A binder at this site has to cover the aromatic and aliphatic side chains of neighbouring helices while accommodating the charges around them and the polar backbone of a C-terminal tail. The target was a bacterial type I secretion C-terminal target domain (VC_A0849 subclass), and the binder was a nanobody. All structures and binding outcomes here were computed, not measured.

Target sequence: MELMDFYNAIGENYDLLLSRLLSSDRIEKYLTIFFSENSIADLKNQIINNEFQSAINTAHTLKGVTSTLGFDRLASDICVIHGVLKNNETEKAGILCQKIVEEYERIYKLWCNIHSKDGVL

Starting nanobody: QVQLQESGGGLVQAGGSLRLSCTTSGFTDSIFFVSWFRQAPGEEREFVGRIFVRDDVTRYADSVKGRFTISRDNAKNTFYLQMNSLKTEDTAVYYCAARKRGTLEPYWGQGTQVTVSS

Predicted complex (target, then binder):
């Protein structure tokens, strides 16, 4: 199963992503780093622990990373929670965080099952 | 220093079983996944299987599915490759490799020889 199948399964446009990043190898390397860092879990924990300045910073970084990787739906939700956090709307942030975590976990599980090529460490 | 050390290789008859160990040390960050590879004389290195440490999700090469199982023991910093129903074509040097969170740099063990006799 290839990267195209992964992006199709999550409802995102792989051809557009590939045209921007120009290399399926680069995309796979970026995905590996993103999932290994698991920064969505950091965002969740920061909100739960009322560390809202840290949560704002994490959401800012995640907005850029998820957009770069072609996770447009996830990036859109992260953009919303970033704004909600900056406006001190903490109850809304909690609700949005649950949605973001659920989508991230679905994407992560699909990625784990789709590949790694034999040469990818 | 970050190190991996394989052990448990040896000579085994076809149809037999063997368990390899990969002991990890010096990882200051969490390991993201561990992979097993093998290389027979005159052949390219072949992927055997992988375990993702966060949730123990595993993947296997088609040639070993149903016969090989990867597991781990966090208390011992050790990953295992259980090899059942061994065939002569499983004869190879087996390597473990690890990837740390946040990096692409792989860490390799030195390898352990597995020889399956008919």
């Amino acid at each position: 199963m290839e990267l195209m199948d992964f992006y199709n399964a999550i409802g995102e446009n792989y051809d557009l992503l590939l045209s921007r990043l120009l290399s399926s190898d680069r995309i796979e390397k970026y995905l590996t780093i993103f999932f290994s860092e698991n920064s969505i879990a950091d965002l969740k924990n920061q909100i739960i622990n009322n560390e809202f300045q840290s949560a704002i910073n994490t959401a800012h970084t995640l907005k850029g990373v998820t957009s770069t990787l072609g996770f447009d739906r996830l990036a859109s939700d992260i953009c919303v929670i970033h704004g909600v956090l900056k406006n001190n709307e903490t109850e809304k942030a909690g609700i949005l965080c649950q949605k973001i975590v659920e989508e991230y976990e679905r994407i992560y599980k699909l990625w784990c099952n789709i590949h790694s090529k034999d040469g990818v460490l | 220093q970050v190190q991996l050390q394989e052990s448990g290789g040896g000579l085994v008859q076809a149809g037999g079983s063997l368990r390899l160990s990969c002991t990890t040390s010096g990882f200051t960050d969490s390991i993201f996944f561990v992979s097993w590879f093998r290389q027979a004389p005159g052949e390219e290195r072949e992927f055997v299987g992988r375990i993702f440490v966060r949730d123990d999700v595993t993947r296997y090469a088609d040639s070993v599915k149903g016969r090989f199982t990867i597991s781990r023991d966090n208390a011992k910093n050790t990953f295992y490759l259980q090899m059942n129903s061994l065939k002569t074509e499983d004869t190879a040097v087996y390597y473990c490799a690890a990837r740390k969170r946040g990096t692409l740099e792989p860490y390799w063990g030195q390898g352990t020889q597995v020889t399956v006799s008919s």

Numbering is sequential along each chain, not by an antibody scheme. All mutations were in the binder.

## Step 1: Positions 32 and 33

Isoleucine in place of Phe32 and leucine in place of Phe33, both in CDR1, made predicted binding far weaker. Phe32 had nestled among target Thr32, Phe35, Ser36, Tyr108 and Trp111, while Phe33 had touched target Leu121. The variant could not be placed reliably, suggesting that hydrophobicity alone was insufficient. The starting design remained the current lead.

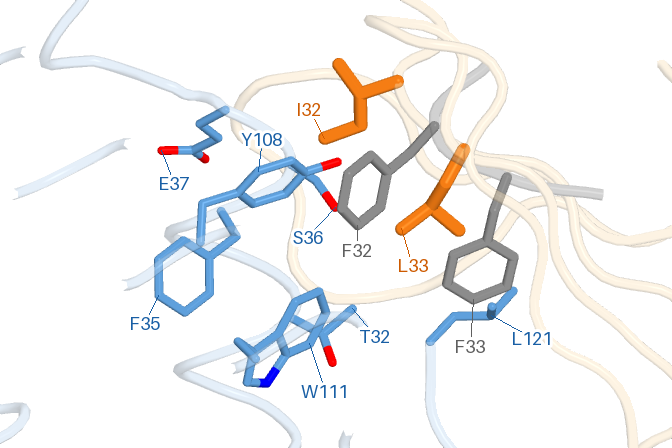
Isoleucine 32 and leucine 33 near target Phe35, Trp111 and Leu121, with old side chains gray, new ones orange and target residues blue. Dashes in these pictures mark polar contacts in a single prediction; a bond that most other predictions lack is treated as absent in the text.

## Step 2: Position 59

With tyrosine in place of Arg59 in CDR2, predicted binding was much weaker. Arginine had hydrogen-bonded to the backbone of target Asn113 and Ile114 and rested against His115. No dependable pose emerged; a rigid, neutral ring probably could not replace a flexible, positive donor.

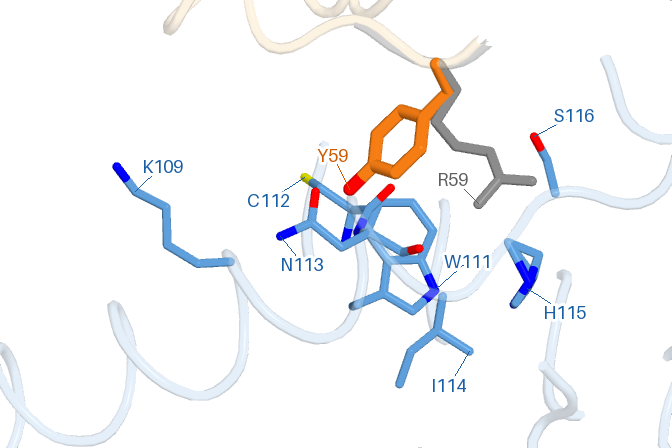
Tyrosine in place of Arg59, overlaid on the earlier pose near target Asn113, Ile114 and His115.

## Step 3: Position 104

Isoleucine in place of Leu104 in CDR3 left predicted binding about the same. Both isomers lay against target Lys29 and Ile33, so branching apparently mattered little. Leucine was retained.

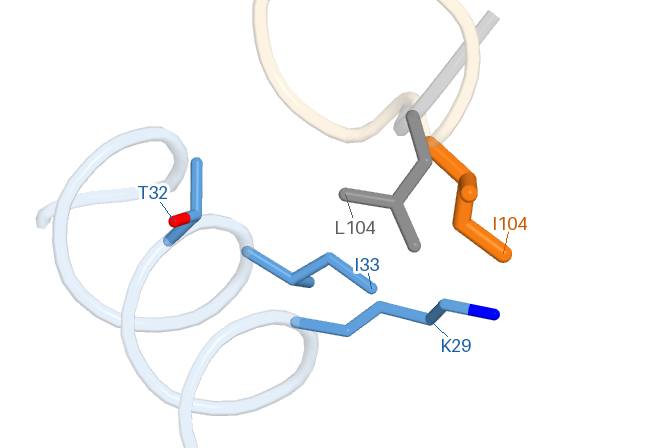
Isoleucine in place of Leu104 beside target Lys29 and Ile33.

## Step 4: Positions 52 and 59

Valine in place of Phe52 and glutamate in place of Arg59 greatly weakened predicted binding. Phe52, in CDR2, had covered target Trp111 and Cys112. Shrinking that cover or facing the target's backbone carbonyls with an acid could each have been responsible, but no trustworthy pose was available.

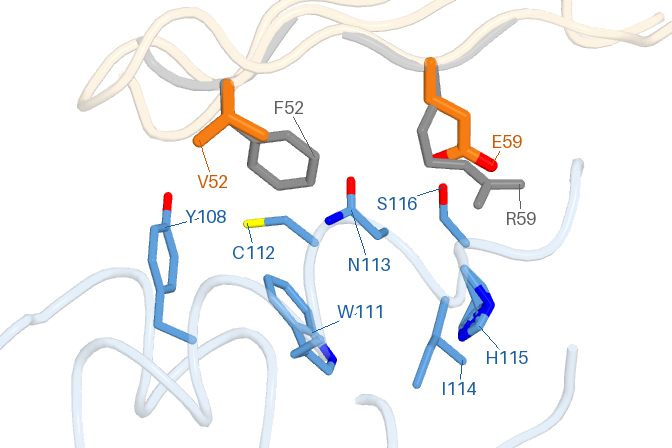
Valine 52 and glutamate 59, overlaid on the earlier pose near target Trp111, Cys112 and Asn113.

## Step 5: Position 33

Threonine in place of Phe33 made little difference to predicted binding. It held no lasting contact, giving up target Leu121, and binder Phe32 lost touch with target Thr32. The ring at position 33 thus seemed dispensable, though the current lead kept it.

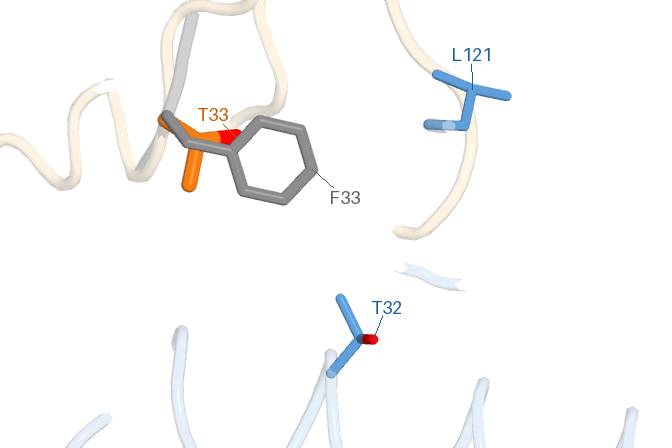
Threonine in place of Phe33, with target Thr32 and Leu121.

## Step 6: Positions 33 and 104

Lysine in place of Phe33, with alanine in place of Leu104, gave weaker predicted binding. Lysine still touched target Leu121 and added a hydrogen bond to its backbone. Alanine reached target Lys29 but no longer Ile33, a plausible cost, although neither mutation was tested alone. New contacts from binder Arg50 and Val57 to target Cys112 did not compensate.

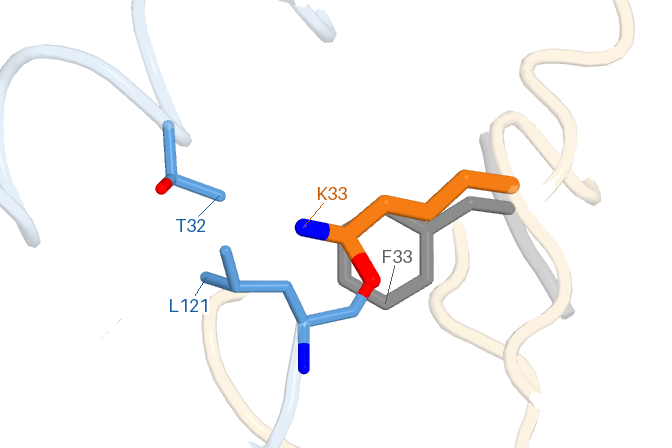
Lysine in place of Phe33, with target Thr32 and Leu121.

## Step 7: Position 57

Isoleucine in place of Val57 in CDR2 made predicted binding stronger. Valine had only grazed target Cys112, whereas isoleucine settled against it. The extra carbon probably filled a gap beside this fairly nonpolar side chain. This variant became the current lead.

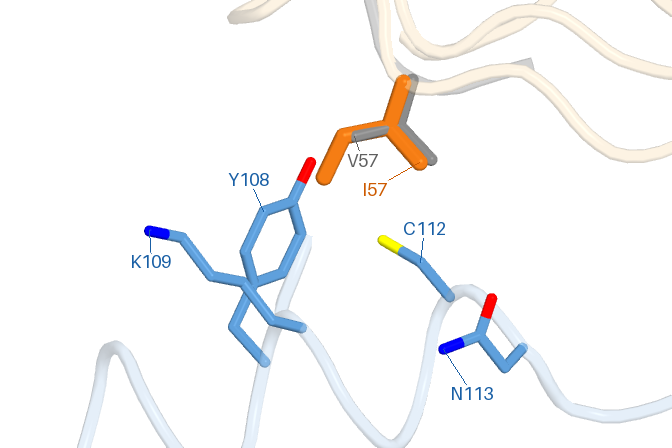
Isoleucine in place of Val57 near target Lys109 and Cys112.

## Step 8: Positions 32 and 99

With tyrosine in place of Phe32 and phenylalanine in place of Arg99, predicted binding was far weaker. Arg99, in CDR3, had leaned on target Leu121. No reliable complex was modelled. Burying a hydroxyl among the target's aromatic residues may have been costly, but so may losing the arginine.

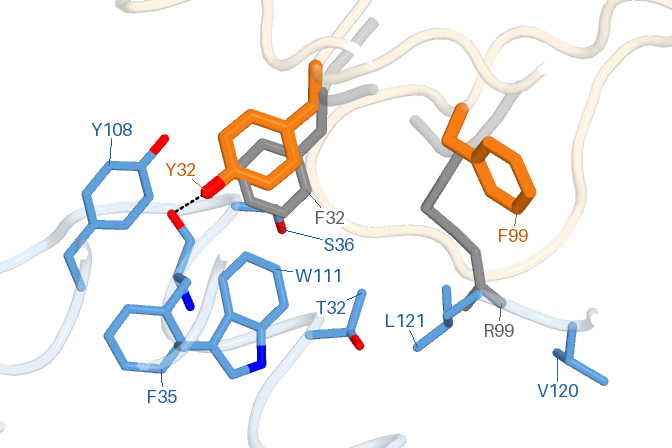
Tyrosine 32 and phenylalanine 99, with target Phe35, Trp111 and Leu121.

## Step 9: Position 32

Asparagine in place of Phe32 sharply weakened predicted binding. The pose became uncertain, and this time a single mutation was responsible. A small polar amide presumably could not fill the space beside target Phe35, Tyr108 and Trp111.

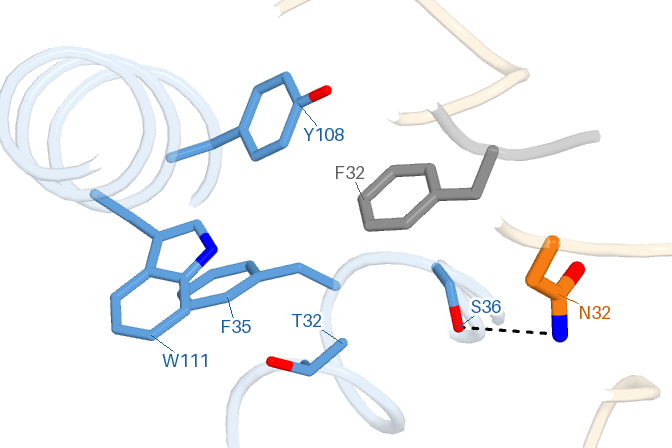
Asparagine in place of Phe32, with target Phe35, Tyr108 and Trp111.

## Step 10: Positions 32 and 59

Histidine in place of Phe32 and serine in place of Arg59 produced much weaker predicted binding, with no convincing pose. Histidine offered the aromatic patch a smaller, more polar ring, and serine was probably too short to reach target Asn113 and His115 as arginine had.

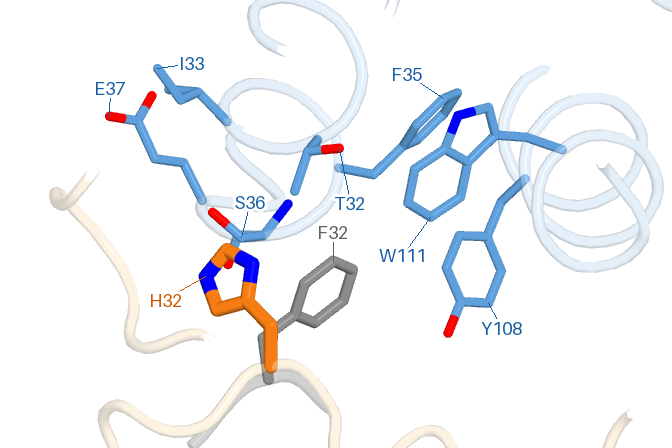
Histidine in place of Phe32, overlaid on the earlier pose near target Phe35 and Trp111.

## Step 11: Positions 100 and 104

Leucine in place of Lys100 and threonine in place of Leu104, both in CDR3, strengthened predicted binding. Lys100 had merely brushed target Ser36, and its replacement made no persistent contact. Threonine kept target Ile33 but released target Lys29, which formed a salt bridge with binder Glu105. That bridge may have helped, but neither mutation could be credited alone. Both entered the current lead.

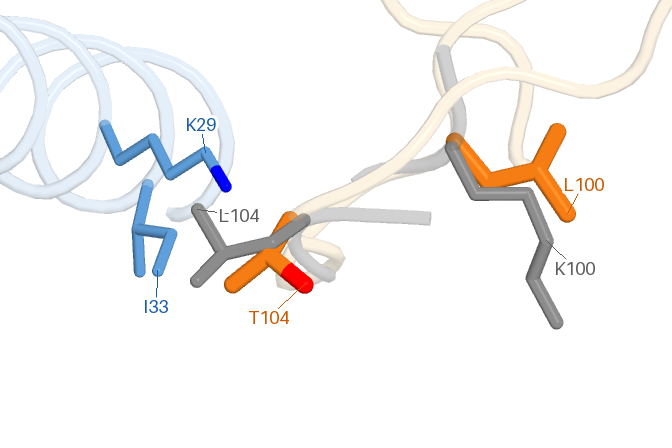
Leucine 100 and threonine 104, with target Lys29 and Ile33.

## Step 12: Positions 55 and 57

Serine in place of Asp55 and glutamate in place of Ile57, both in CDR2, left predicted binding far weaker. The contacts did not readily explain this: serine added a hydrogen bond to target Tyr108, and glutamate still met target Cys112. Elsewhere, binder Arg59 gained target His115 and binder Arg99 lost target Thr32. Desolvating a carboxylate beside the cysteine was one possible cost.

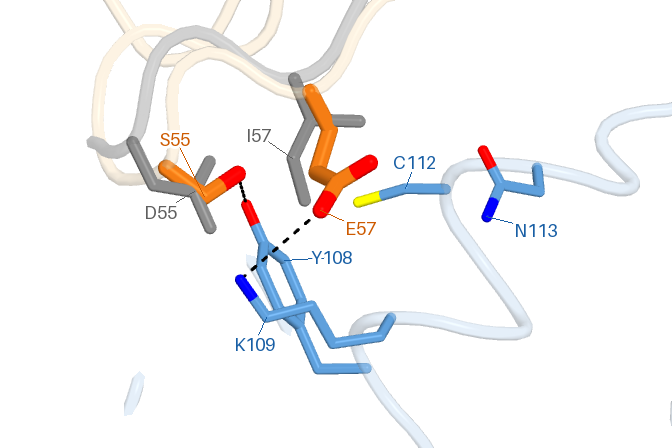
Serine 55 and glutamate 57 near target Tyr108 and Cys112.

## Step 13: Positions 32 and 102

With tryptophan in place of Phe32 and aspartate in place of Gly102, predicted binding became much weaker. The backbone of Gly102, in CDR3, had hydrogen-bonded to target Ser36. Either larger residue might have crowded the helix, though no credible pose could confirm it.

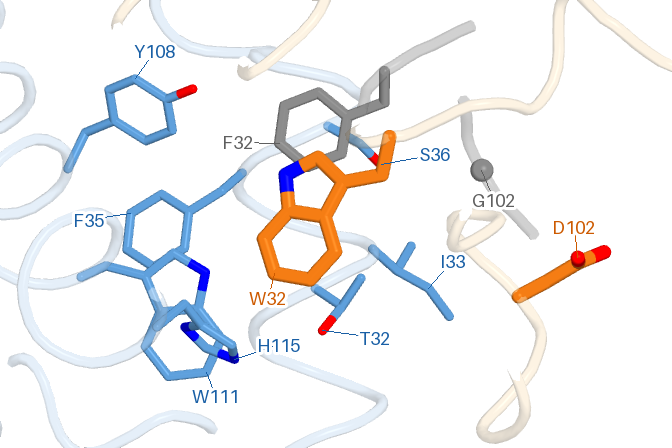
Tryptophan 32 and aspartate 102, with target Phe35, Ser36 and Trp111.

## Step 14: Positions 59 and 99

Glycine in place of Arg59 and glutamate in place of Arg99 weakened predicted binding severely. In the current lead, these arginines had touched target Asn113 and Thr32, respectively. The variant had no well-defined pose, perhaps through lost reach or lost positive charge near an acidic target.

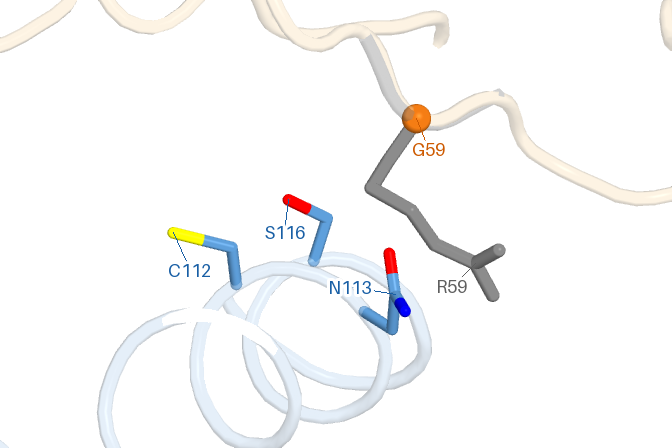
Glycine in place of Arg59, overlaid on the earlier pose near target Cys112 and Asn113.

## Step 15: Positions 33 and 102

Tyrosine in place of Phe33 and histidine in place of Gly102 resulted in weaker predicted binding. Tyrosine lost target Thr32 but gained a hydrogen bond to the backbone of target Leu121. Histidine lay against target Glu37, and the backbone bond to target Ser36 vanished, as did the salt bridge to target Lys29. Those losses may have outweighed the gains.

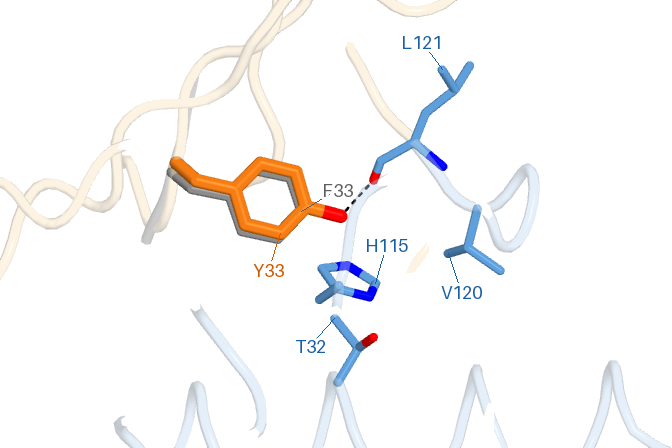
Tyrosine in place of Phe33 near target Thr32 and Leu121.

## Step 16: Positions 50 and 106

Lysine in place of Arg50 in CDR2 and alanine in place of Pro106 in CDR3 gave stronger predicted binding. Arginine had scarcely reached target Val120 and Leu121; lysine hydrogen-bonded to the backbone of target Cys112 and Ile114. Alanine, like proline, touched target Leu121.

Binder Phe47 gained target His115, and binder Ile57 and Arg59 gained target Lys109. Binder Phe32 lost target Tyr108, and the bridge to target Lys29 disappeared, so it was evidently not essential. Lysine's compact ammonium group may have suited the carbonyls, or removing proline may have let the loop adjust. Both mutations were kept.

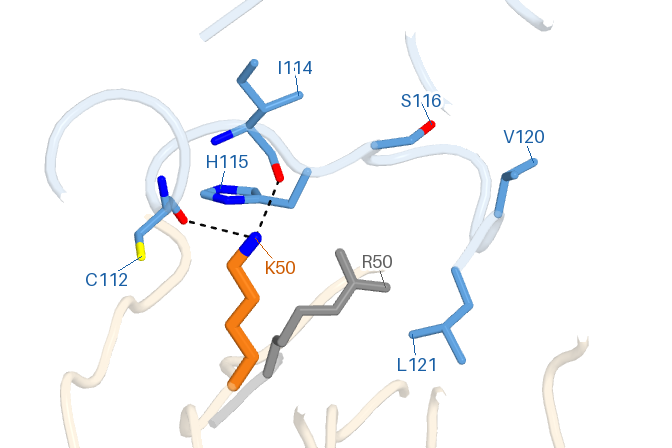
Lysine in place of Arg50 near target Cys112 and Ile114.

## What the predictions favor

The best design carried Lys50, Ile57, Leu100, Thr104 and Ala106. Its interface was modelled with confidence, and its predicted binding was far stronger than that of the start.

Final sequence: QVQLQESGGGLVQAGGSLRLSCTTSGFTDSIFFVSWFRQAPGEEREFVGKIFVRDDITRYADSVKGRFTISRDNAKNTFYLQMNSLKTEDTAVYYCAARLRGTTEAYWGQGTQVTVSS

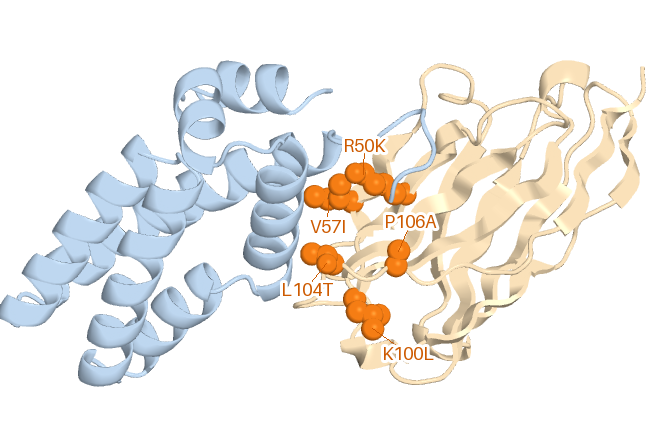
The final complex, with the target pale blue, the binder pale orange and side chains that differ from the start as orange spheres.

The predictions favored phenylalanine at binder position 32, against target Phe35 and Trp111, and arginine at 59, near target Asn113. Every variant that replaced either fared far worse, including single mutants. Around target Cys112, they favored nonpolar Ile57 alongside the retained Phe52 and, as part of a pair of mutations, lysine at 50 donating to the target backbone.

In CDR3, the preferred designs kept glycine at 102 and a side chain at 104 large enough to reach target Ile33, although both inferences rested on paired mutations. Binder position 33 tolerated losing its ring. The features to avoid were polar or differently sized residues at 32, loss of the long positive donor at 59, and possibly an acid at 57 or bulk at 102.